# Nanobody substitutions against a bacterial DUF4178 domain-containing protein

Target sequence: MKYFKRHWNESRGDEYDSWGTSYWWFETTDQGEVIRQMEFYDTGTVLKYHEHFREDEYGGLSEVSLDIEEFESFAISRSDFESQWNTSQHMT

Starting nanobody: QVQLVESGGGLVQPGGSLRLSCVASGFTFASLPLALMGWFRQAPGKEREGLSLIVLSGRGTTSYSDSVKGRFTISRDNAKNTVYLQMNSLKPEDTAVYYCVADLRGRRRDFDYWGQGTQVTVSS

Predicted starting complex, target first:
């Protein structure tokens, strides 16, 4: 498993554009398939997706594999990912 | 806010070529690492068919359906916020309305943004 955190330096461009930019956190296979995903927006909105909650009206778990070579410089530890996952809550 | 505008359709003889363009606005390609764009088509009385996808950041990974692989080429110009579809060796069965699509979240199956479509007609 690999873990990444990357800033998404644009707003969404859709009806939720006012949420601003975001930080994206990924848990992936060694091949880049996304297993868990968190999105933290400038407004404080949090989205979380995983195998048992793959999508909602705001988005969903990415089906595009990450380019591991591109994301290599954004690597984080498993413990940092788990800490953030366990303390954050998907909006309702 | 997000808009996709296709151009480059028209009438062409079998064996000919066309290049479609799709200009995107309302987002910046390089800032969205999971975003992809691509092309679908729909012939009269048929279901929409996915043709090709390109990831907008990084190395720009592409994919093609079997029906167009080897004949069609997707490319991008990030400076112009534009994606292209070069269509070679066109056949009458390629006659359809061609739609530019975008998925800003990398879902590949739910394309939230669609262009207006451009007609491609292949006939002698």
């Amino acid at each position: 498993m690999k873990y990444f955190k990357r800033h998404w330096n644009e707003s969404r461009g859709d009806e939720y554009d006012s949420w601003g930019t975001s930080y994206w956190w990924f848990e992936t296979t060694d091949q880049g398939e996304v297993i868990r995903q968190m999105e933290f927006y400038d407004t404080g909105t949090v989205l979380k997706y995983h195998e048992h909650f793959r999508e909602d009206e705001y988005g969903g778990l990415s089906e595009v594999s990450l380019d591991i070579e591109e994301f290599e410089s954004f690597a984080i530890s498993r413990s940092d990912f788990e800490s953030q996952w366990n303390t954050s809550q998907h909006m309702t | 806010q997000v808009q996709l505008v296709e151009s480059g359709g028209g009438l062409v003889q079998p064996g000919g070529s066309l290049r479609l363009s799709c200009v995107a606005s309302g987002f910046t390609f390089a800032s969205l690492p999971l975003a992809l764009m691509g092309w679908f088509r729909q012939a009269p009385g048929k279901e929409r068919e996915g043709l090709s996808l390109i990831v907008l950041s990084g190395r720009g990974t592409t994919s093609y359906s079997d029906s167009v692989k080897g004949r069609f080429t997707i490319s991008r110009d990030n400076a112009k916020n534009t994606v292209y579809l070069q269509m070679n060796s066109l056949k009458p069965e390629d006659t359809a309305v061609y739609y530019c699509v975008a998925d800003l979240r990398g879902r590949r199956r739910d394309f939230d943004y669609w262009g207006q479509g451009t007609q491609v007609t292949v006939s002698s």

The site on the target combines an aromatic patch (Trp8, Trp24 and Phe26 on strands, Phe71 on a helix) with loops carrying the acidic Glu10, Asp14, Glu55, Glu63 and Asp67. The nanobody's CDR1 loop lies on the patch, CDR2 sits by target Asp67, and CDR3 follows the target loop from Glu55 to Val64.

All structures and binding outcomes here come from prediction, not experiment. Each variant is compared with its parent, the best design so far. Substitutions are always in the nanobody, and numbering is sequential along each chain, not by an antibody scheme.

## CDR1 and the aromatic patch

Problem: What does Leu32→Ser do in CDR1?

Solution: The variant is predicted to bind better and becomes the parent. Leucine rests against target Trp8 and Glu10, which serine only grazes. Elsewhere, nanobody Leu34 trades target Leu66 for Ser62, and nanobody Val55 and Arg59 gain contacts with target Val64 and Asp67. The smaller residue may let the loops settle differently.

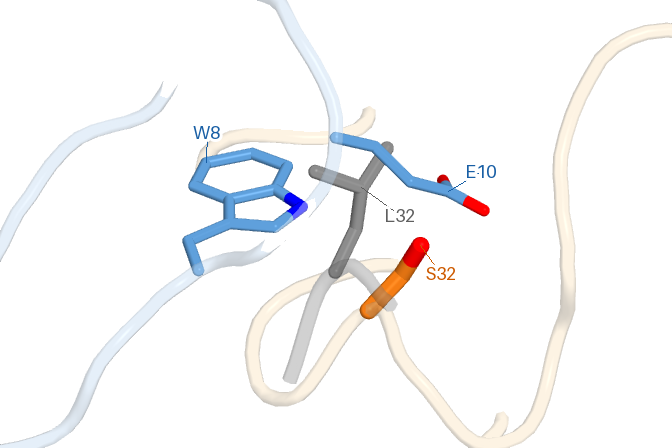
Leu32→Ser beside target Trp8 and Glu10, with the old side chain gray, the new one orange and target residues blue. Throughout, dashed lines are the polar contacts of just the one model drawn; the discussion ignores those that don't recur across predictions.

Problem: How does Pro33→Phe fare at the next position?

Solution: The modelled interface improves, and Phe33 is carried forward. Proline touches target Arg6 and Phe71, while phenylalanine also reaches Trp8, Trp24 and Phe26. Its large nonpolar ring probably fills an aromatic hollow that proline leaves open.

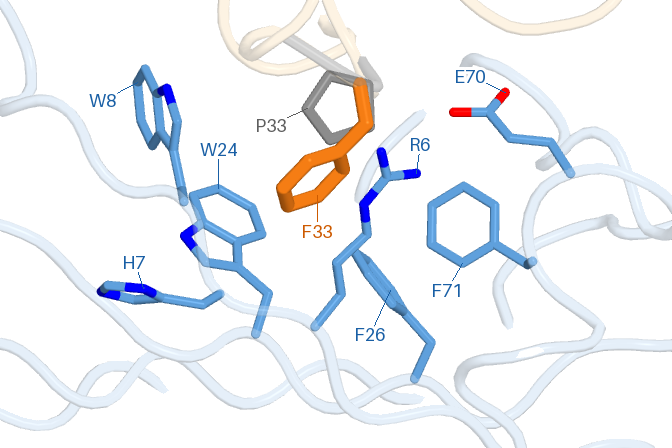
Pro33→Phe among target Arg6, Trp8, Trp24, Phe26 and Phe71.

## CDR1 and CDR3 around the target's tryptophans

Problem: What follows from Phe27→Leu/Arg105→Tyr?

Solution: The calculation strongly disfavors the pair. In CDR3, Arg105 lies against target Trp8, Arg12 and Trp24 and forms a salt bridge with Asp14. Tyrosine hydrogen-bonds to target Arg12 and removes a like-charge pairing, but loses the bridge and Trp8, which may matter more. In CDR1, position 27 loses a faint contact with target Glu10, so either substitution could contribute.

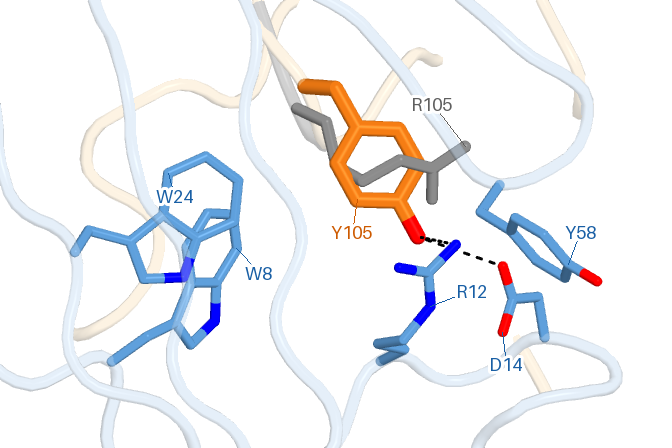
Arg105→Tyr with target Trp8, Arg12, Asp14 and Trp24.

Problem: How does Phe33→Lys/Arg105→Leu compare with the parent?

Solution: It is predicted to be severely damaging. No reliable binding arrangement emerges, so new contacts cannot be read. Plausibly, lysine brings a charge into the aromatic hollow, while leucine cannot pair with target Asp14.

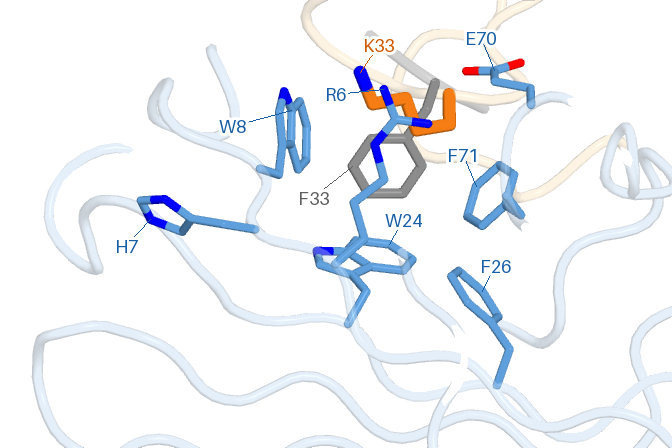
Phe33→Lys, laid onto the parent's pose, near target Trp8, Trp24, Phe26 and Phe71.

Problem: What is the effect of Leu34→Phe in CDR1?

Solution: The modelled interface deteriorates sharply. Phenylalanine keeps leucine's contacts with target Trp24, Phe26 and Ser62 and adds Trp8, Val64 and Leu66. However, nanobody Arg105 loses target Trp8, and nanobody Arg108 loses its backbone hydrogen bond to target Glu63. The ring may gain its contacts by crowding CDR3.

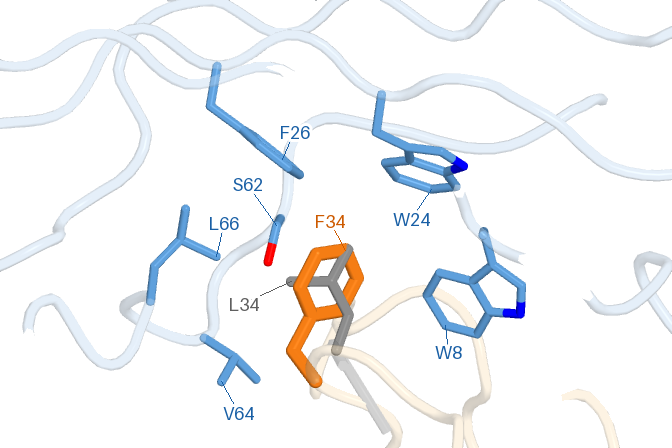
Leu34→Phe amid target Trp8, Trp24, Phe26, Ser62, Val64 and Leu66.

## CDR3 and CDR2 along the acidic loops

Problem: What happens with Gly106→Arg/Arg109→Lys in CDR3?

Solution: This variant is predicted to bind worse. Arg106 keeps glycine's backbone hydrogen bonds with target Glu63 and Val64 and also reaches Ser65 and Leu66. The salt bridge from position 109 moves from target Glu63 to Glu55. Nanobody Leu34 loses target Phe26 and Ser62, suggesting that added bulk disturbs neighbors, though neither substitution is tested alone.

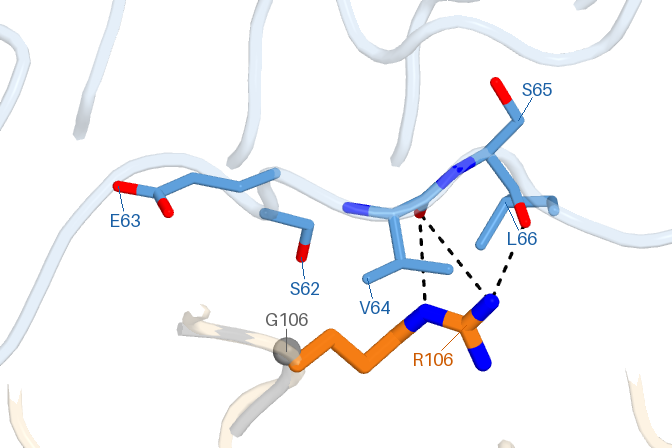
Gly106→Arg alongside target Glu63, Val64, Ser65 and Leu66.

Problem: How does CDR3 respond to Leu104→Asp/Arg109→Asn?

Solution: The pair is heavily disfavored by the calculation. Leu104 leans on target Trp8, whereas aspartate finds no lasting partner, and Asn109 cannot keep the salt bridge to target Glu63. The nanobody shifts, and its Thr28 loses its hydrogen bonds to target Glu10. Both substitutions make CDR3 less positive, which probably suits this acidic surface poorly.

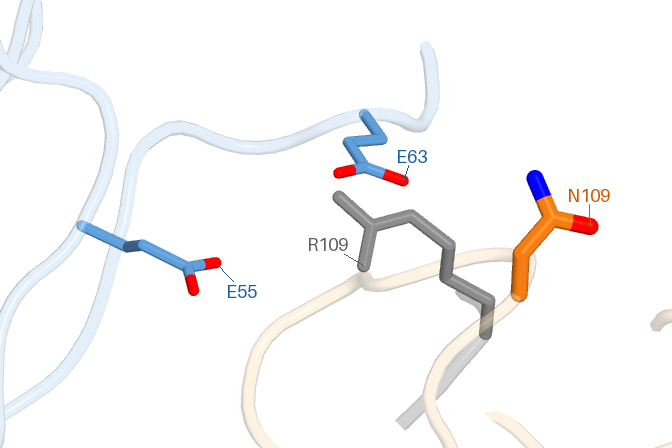
Arg109→Asn facing target Glu55 and Glu63.

Problem: What does Arg59→Asn/Arg108→Leu do across CDR2 and CDR3?

Solution: It is predicted to be advantageous, and both substitutions enter the parent. Asn59 gives up arginine's salt bridge and backbone hydrogen bond to target Asp67. Leu108 retains the packing and backbone hydrogen bond with target Glu63, neither of which needs a charged side chain. These contacts do not explain the gain.

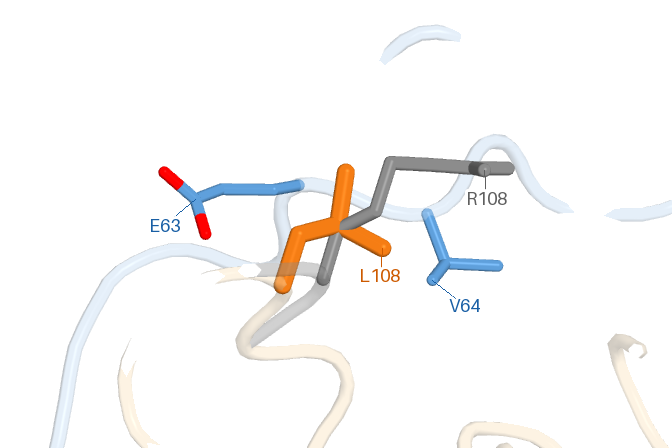
Arg108→Leu next to target Glu63 and Val64.

## The aromatic patch and its rim

Problem: What comes of Phe33→Arg/Arg109→Lys?

Solution: Predicted binding is far worse, with no dependable placement of the nanobody. Lysine preserves the charge that pairs position 109 with target Glu63, whereas arginine replaces a ring nestled among target aromatics. Position 33 is thus the likelier cause, though it is not isolated.

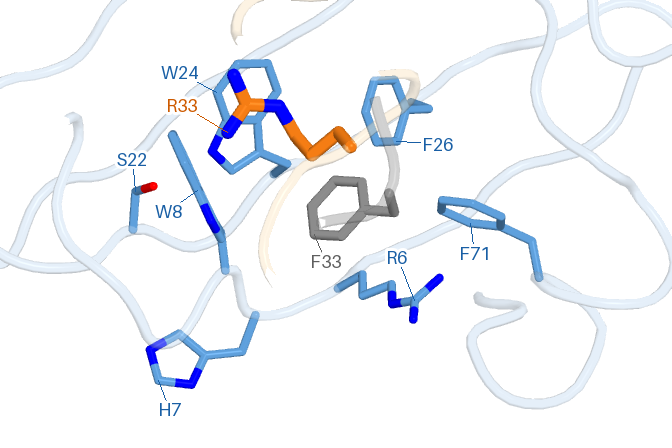
Phe33→Arg, laid onto the parent's pose, near target Arg6, Trp8, Trp24 and Phe26.

Problem: How does Thr28→Lys/Arg105→Asn fare?

Solution: The calculation strongly disfavors it and yields no trustworthy complex. In the parent, CDR1's Thr28 hydrogen-bonds to target Glu10 through both backbone and side chain. Lysine may not reproduce that fit, and asparagine lacks the reach and charge of Arg105.

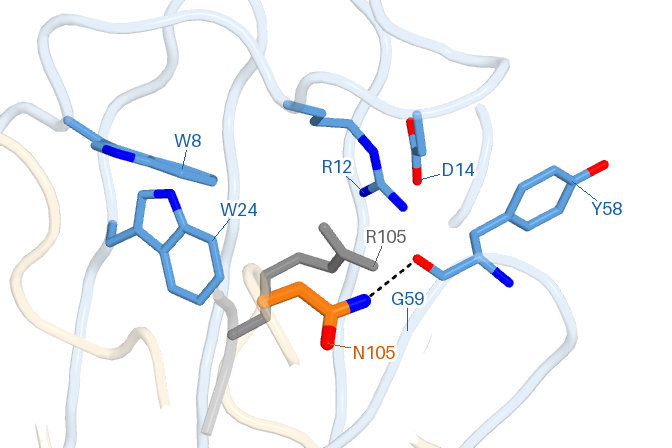
Arg105→Asn with target Trp8, Arg12, Asp14 and Trp24.

Problem: What does Leu34→Phe do now that the parent carries Asn59 and Leu108?

Solution: Again it is predicted to be highly damaging. The ring adds target Trp8, Val64 and Leu66 to leucine's contacts, and nanobody Arg105 once more loses target Trp8. The repetition suggests that the two side chains compete for space.

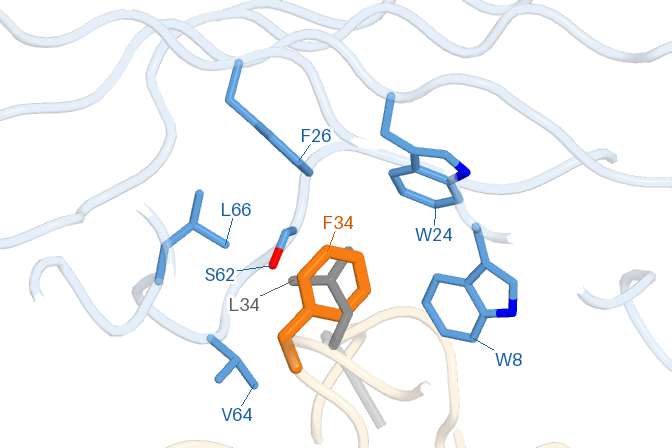
Leu34→Phe with target Trp8, Trp24, Phe26 and Val64.

Problem: What is the effect of Arg105→Gly alone?

Solution: The modelled interface deteriorates greatly. Glycine only brushes target Trp24, Gly60 and Ser62, giving up arginine's packing and its salt bridge to target Asp14. This variant isolates position 105. Arginine probably suits it because the long chain covers the tryptophans while the charged tip reaches the aspartate.

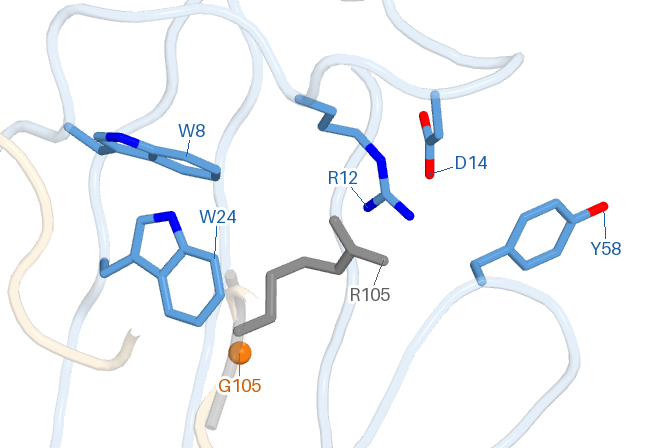
Arg105→Gly beside target Trp8, Arg12, Asp14 and Trp24.

## The CDR2 edge and the CDR3 contacts

Problem: How does Ser57→Leu/Arg107→Gln compare with the parent?

Solution: It is disfavored by the calculation. Leu57 settles against target Glu70 and Phe71, where serine hardly reaches, but nanobody Gly58 loses its backbone hydrogen bond to that glutamate. Gln107 hydrogen-bonds to the target backbone at Gly60 and Leu61 but lacks arginine's salt bridge to Glu55. The lost polar contacts may outweigh the new packing.

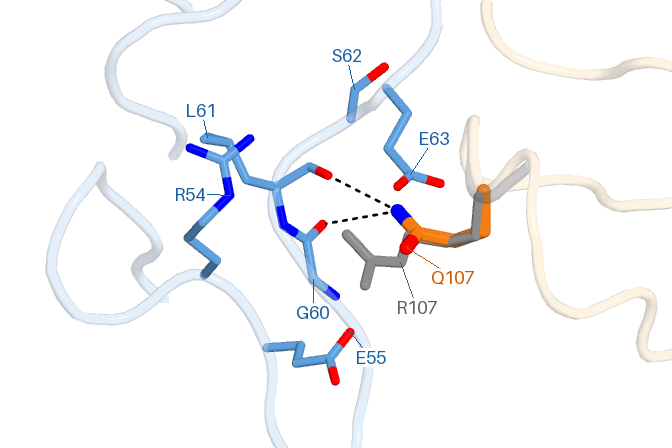
Arg107→Gln near target Glu55, Gly60, Leu61 and Glu63.

Problem: What follows from Ser32→Leu/Arg105→Pro?

Solution: The variant is predicted to bind much worse. Leu32 regains its packing against target Trp8, and Pro105 touches both tryptophans but cannot pair with target Asp14. Nanobody Leu104, Gly106 and Arg107 also lose contacts, suggesting that proline's rigid backbone distorts CDR3.

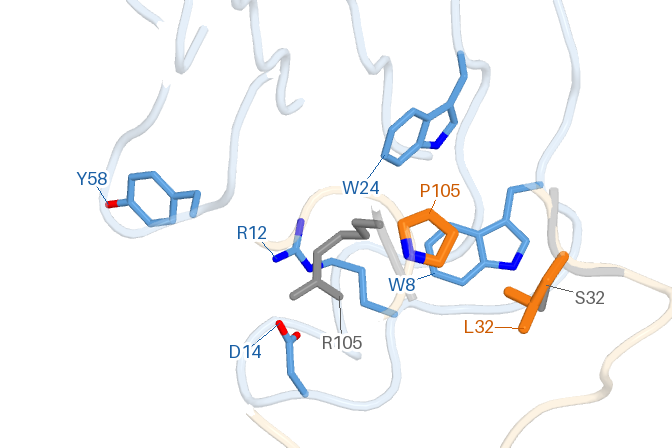
Ser32→Leu/Arg105→Pro with target Trp8, Arg12, Asp14 and Trp24.

Problem: What happens with Gly58→Asp/Tyr113→Ile?

Solution: The calculation favors the pair, which is carried forward. Asp58 keeps the backbone hydrogen bond to target Glu70 and adds packing there, despite the like charges of target Asp67 and Glu70. In CDR3, Ile113 loses tyrosine's hydrogen bonds to the target backbone at Gly13 and Asp14. Nanobody Asn59 and Arg105 gain hydrogen bonds to target Asp67 and Arg12, respectively. These may compensate, but neither substitution can be credited alone.

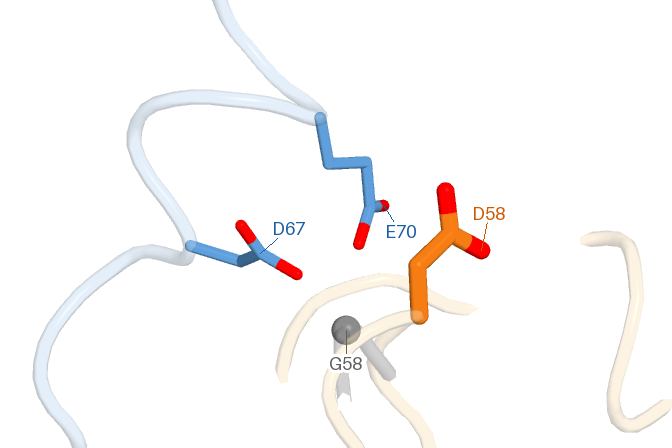
Gly58→Asp beside target Asp67 and Glu70.

Problem: What does Asp58→His do at the same position?

Solution: It is predicted to be very damaging. Histidine keeps the contacts with target Glu70 and removes the like-charge pairing, so local contacts do not explain the result. Farther away, nanobody Ser31 rearranges its contacts with target Asn9 and Glu10, and nanobody Arg105 loses its hydrogen bond to the backbone of target Arg12.

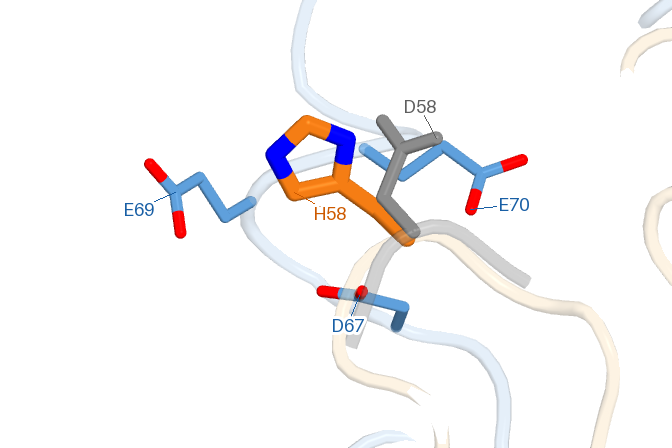
Asp58→His near target Asp67, Glu69 and Glu70.

Problem: How does Ser57→Arg/Arg105→Trp fare?

Solution: Predicted binding falls steeply, and no convincing complex forms. Ser57 only skims target Asp67 and Glu70, whereas Arg105 is closely engaged. Tryptophan cannot supply its salt bridge and may fit poorly, although Arg57 could also contribute.

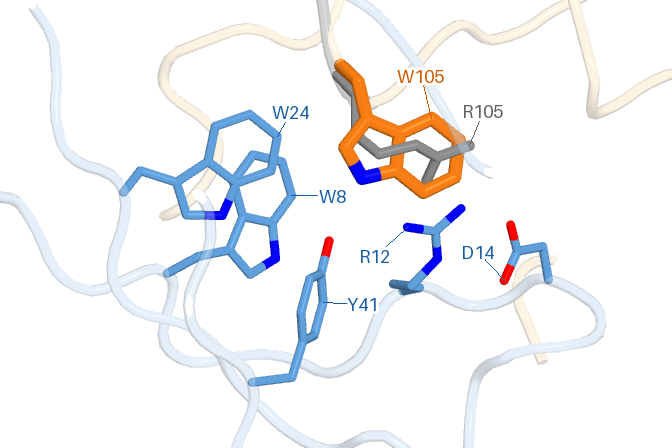
Arg105→Trp with target Trp8, Arg12, Asp14 and Trp24.

## The whole interface

The best design carries Leu32→Ser/Pro33→Phe/Gly58→Asp/Arg59→Asn/Arg108→Leu/Tyr113→Ile. It is predicted to bind far better than the starting nanobody, with a confidently modelled interface.

Its sequence: QVQLVESGGGLVQPGGSLRLSCVASGFTFASSFLALMGWFRQAPGKEREGLSLIVLSDNGTTSYSDSVKGRFTISRDNAKNTVYLQMNSLKPEDTAVYYCVADLRGRLRDFDIWGQGTQVTVSS

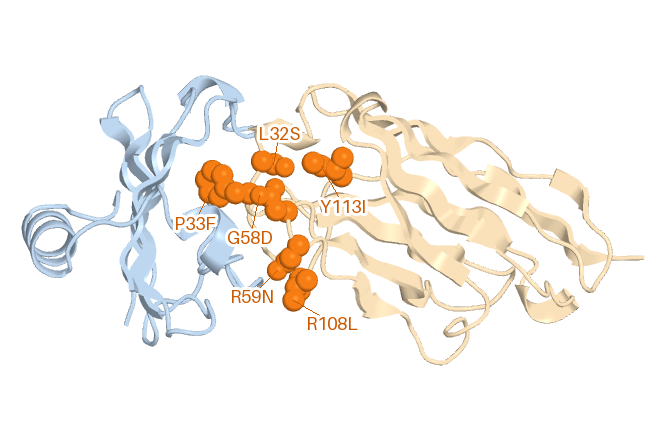
The final complex, with the target pale blue, the nanobody pale orange and side chains that differ from the start as orange spheres.

The predictions favor a nanobody that covers the aromatic patch with phenylalanine at 33, flanked by a small serine at 32 and leucine at 34. They also favor arginine at 105, spanning target Trp8, Trp24 and Asp14. Aspartate is preferred to histidine at 58, despite its acidic neighbors.

Paired substitutions give less direct support for keeping nanobody Thr28 on target Glu10, a nonpolar Leu104 on target Trp8, a compact Gly106 against the target backbone, and Arg107 and Arg109 toward target Glu55 and Glu63. Positions 59 and 108 can do without positive charge.

The calculations argue against a bulky ring at 34 and against losing Arg105, and probably against positive charge at 33. Extra contacts at one position are a poor guide when neighboring residues lose theirs.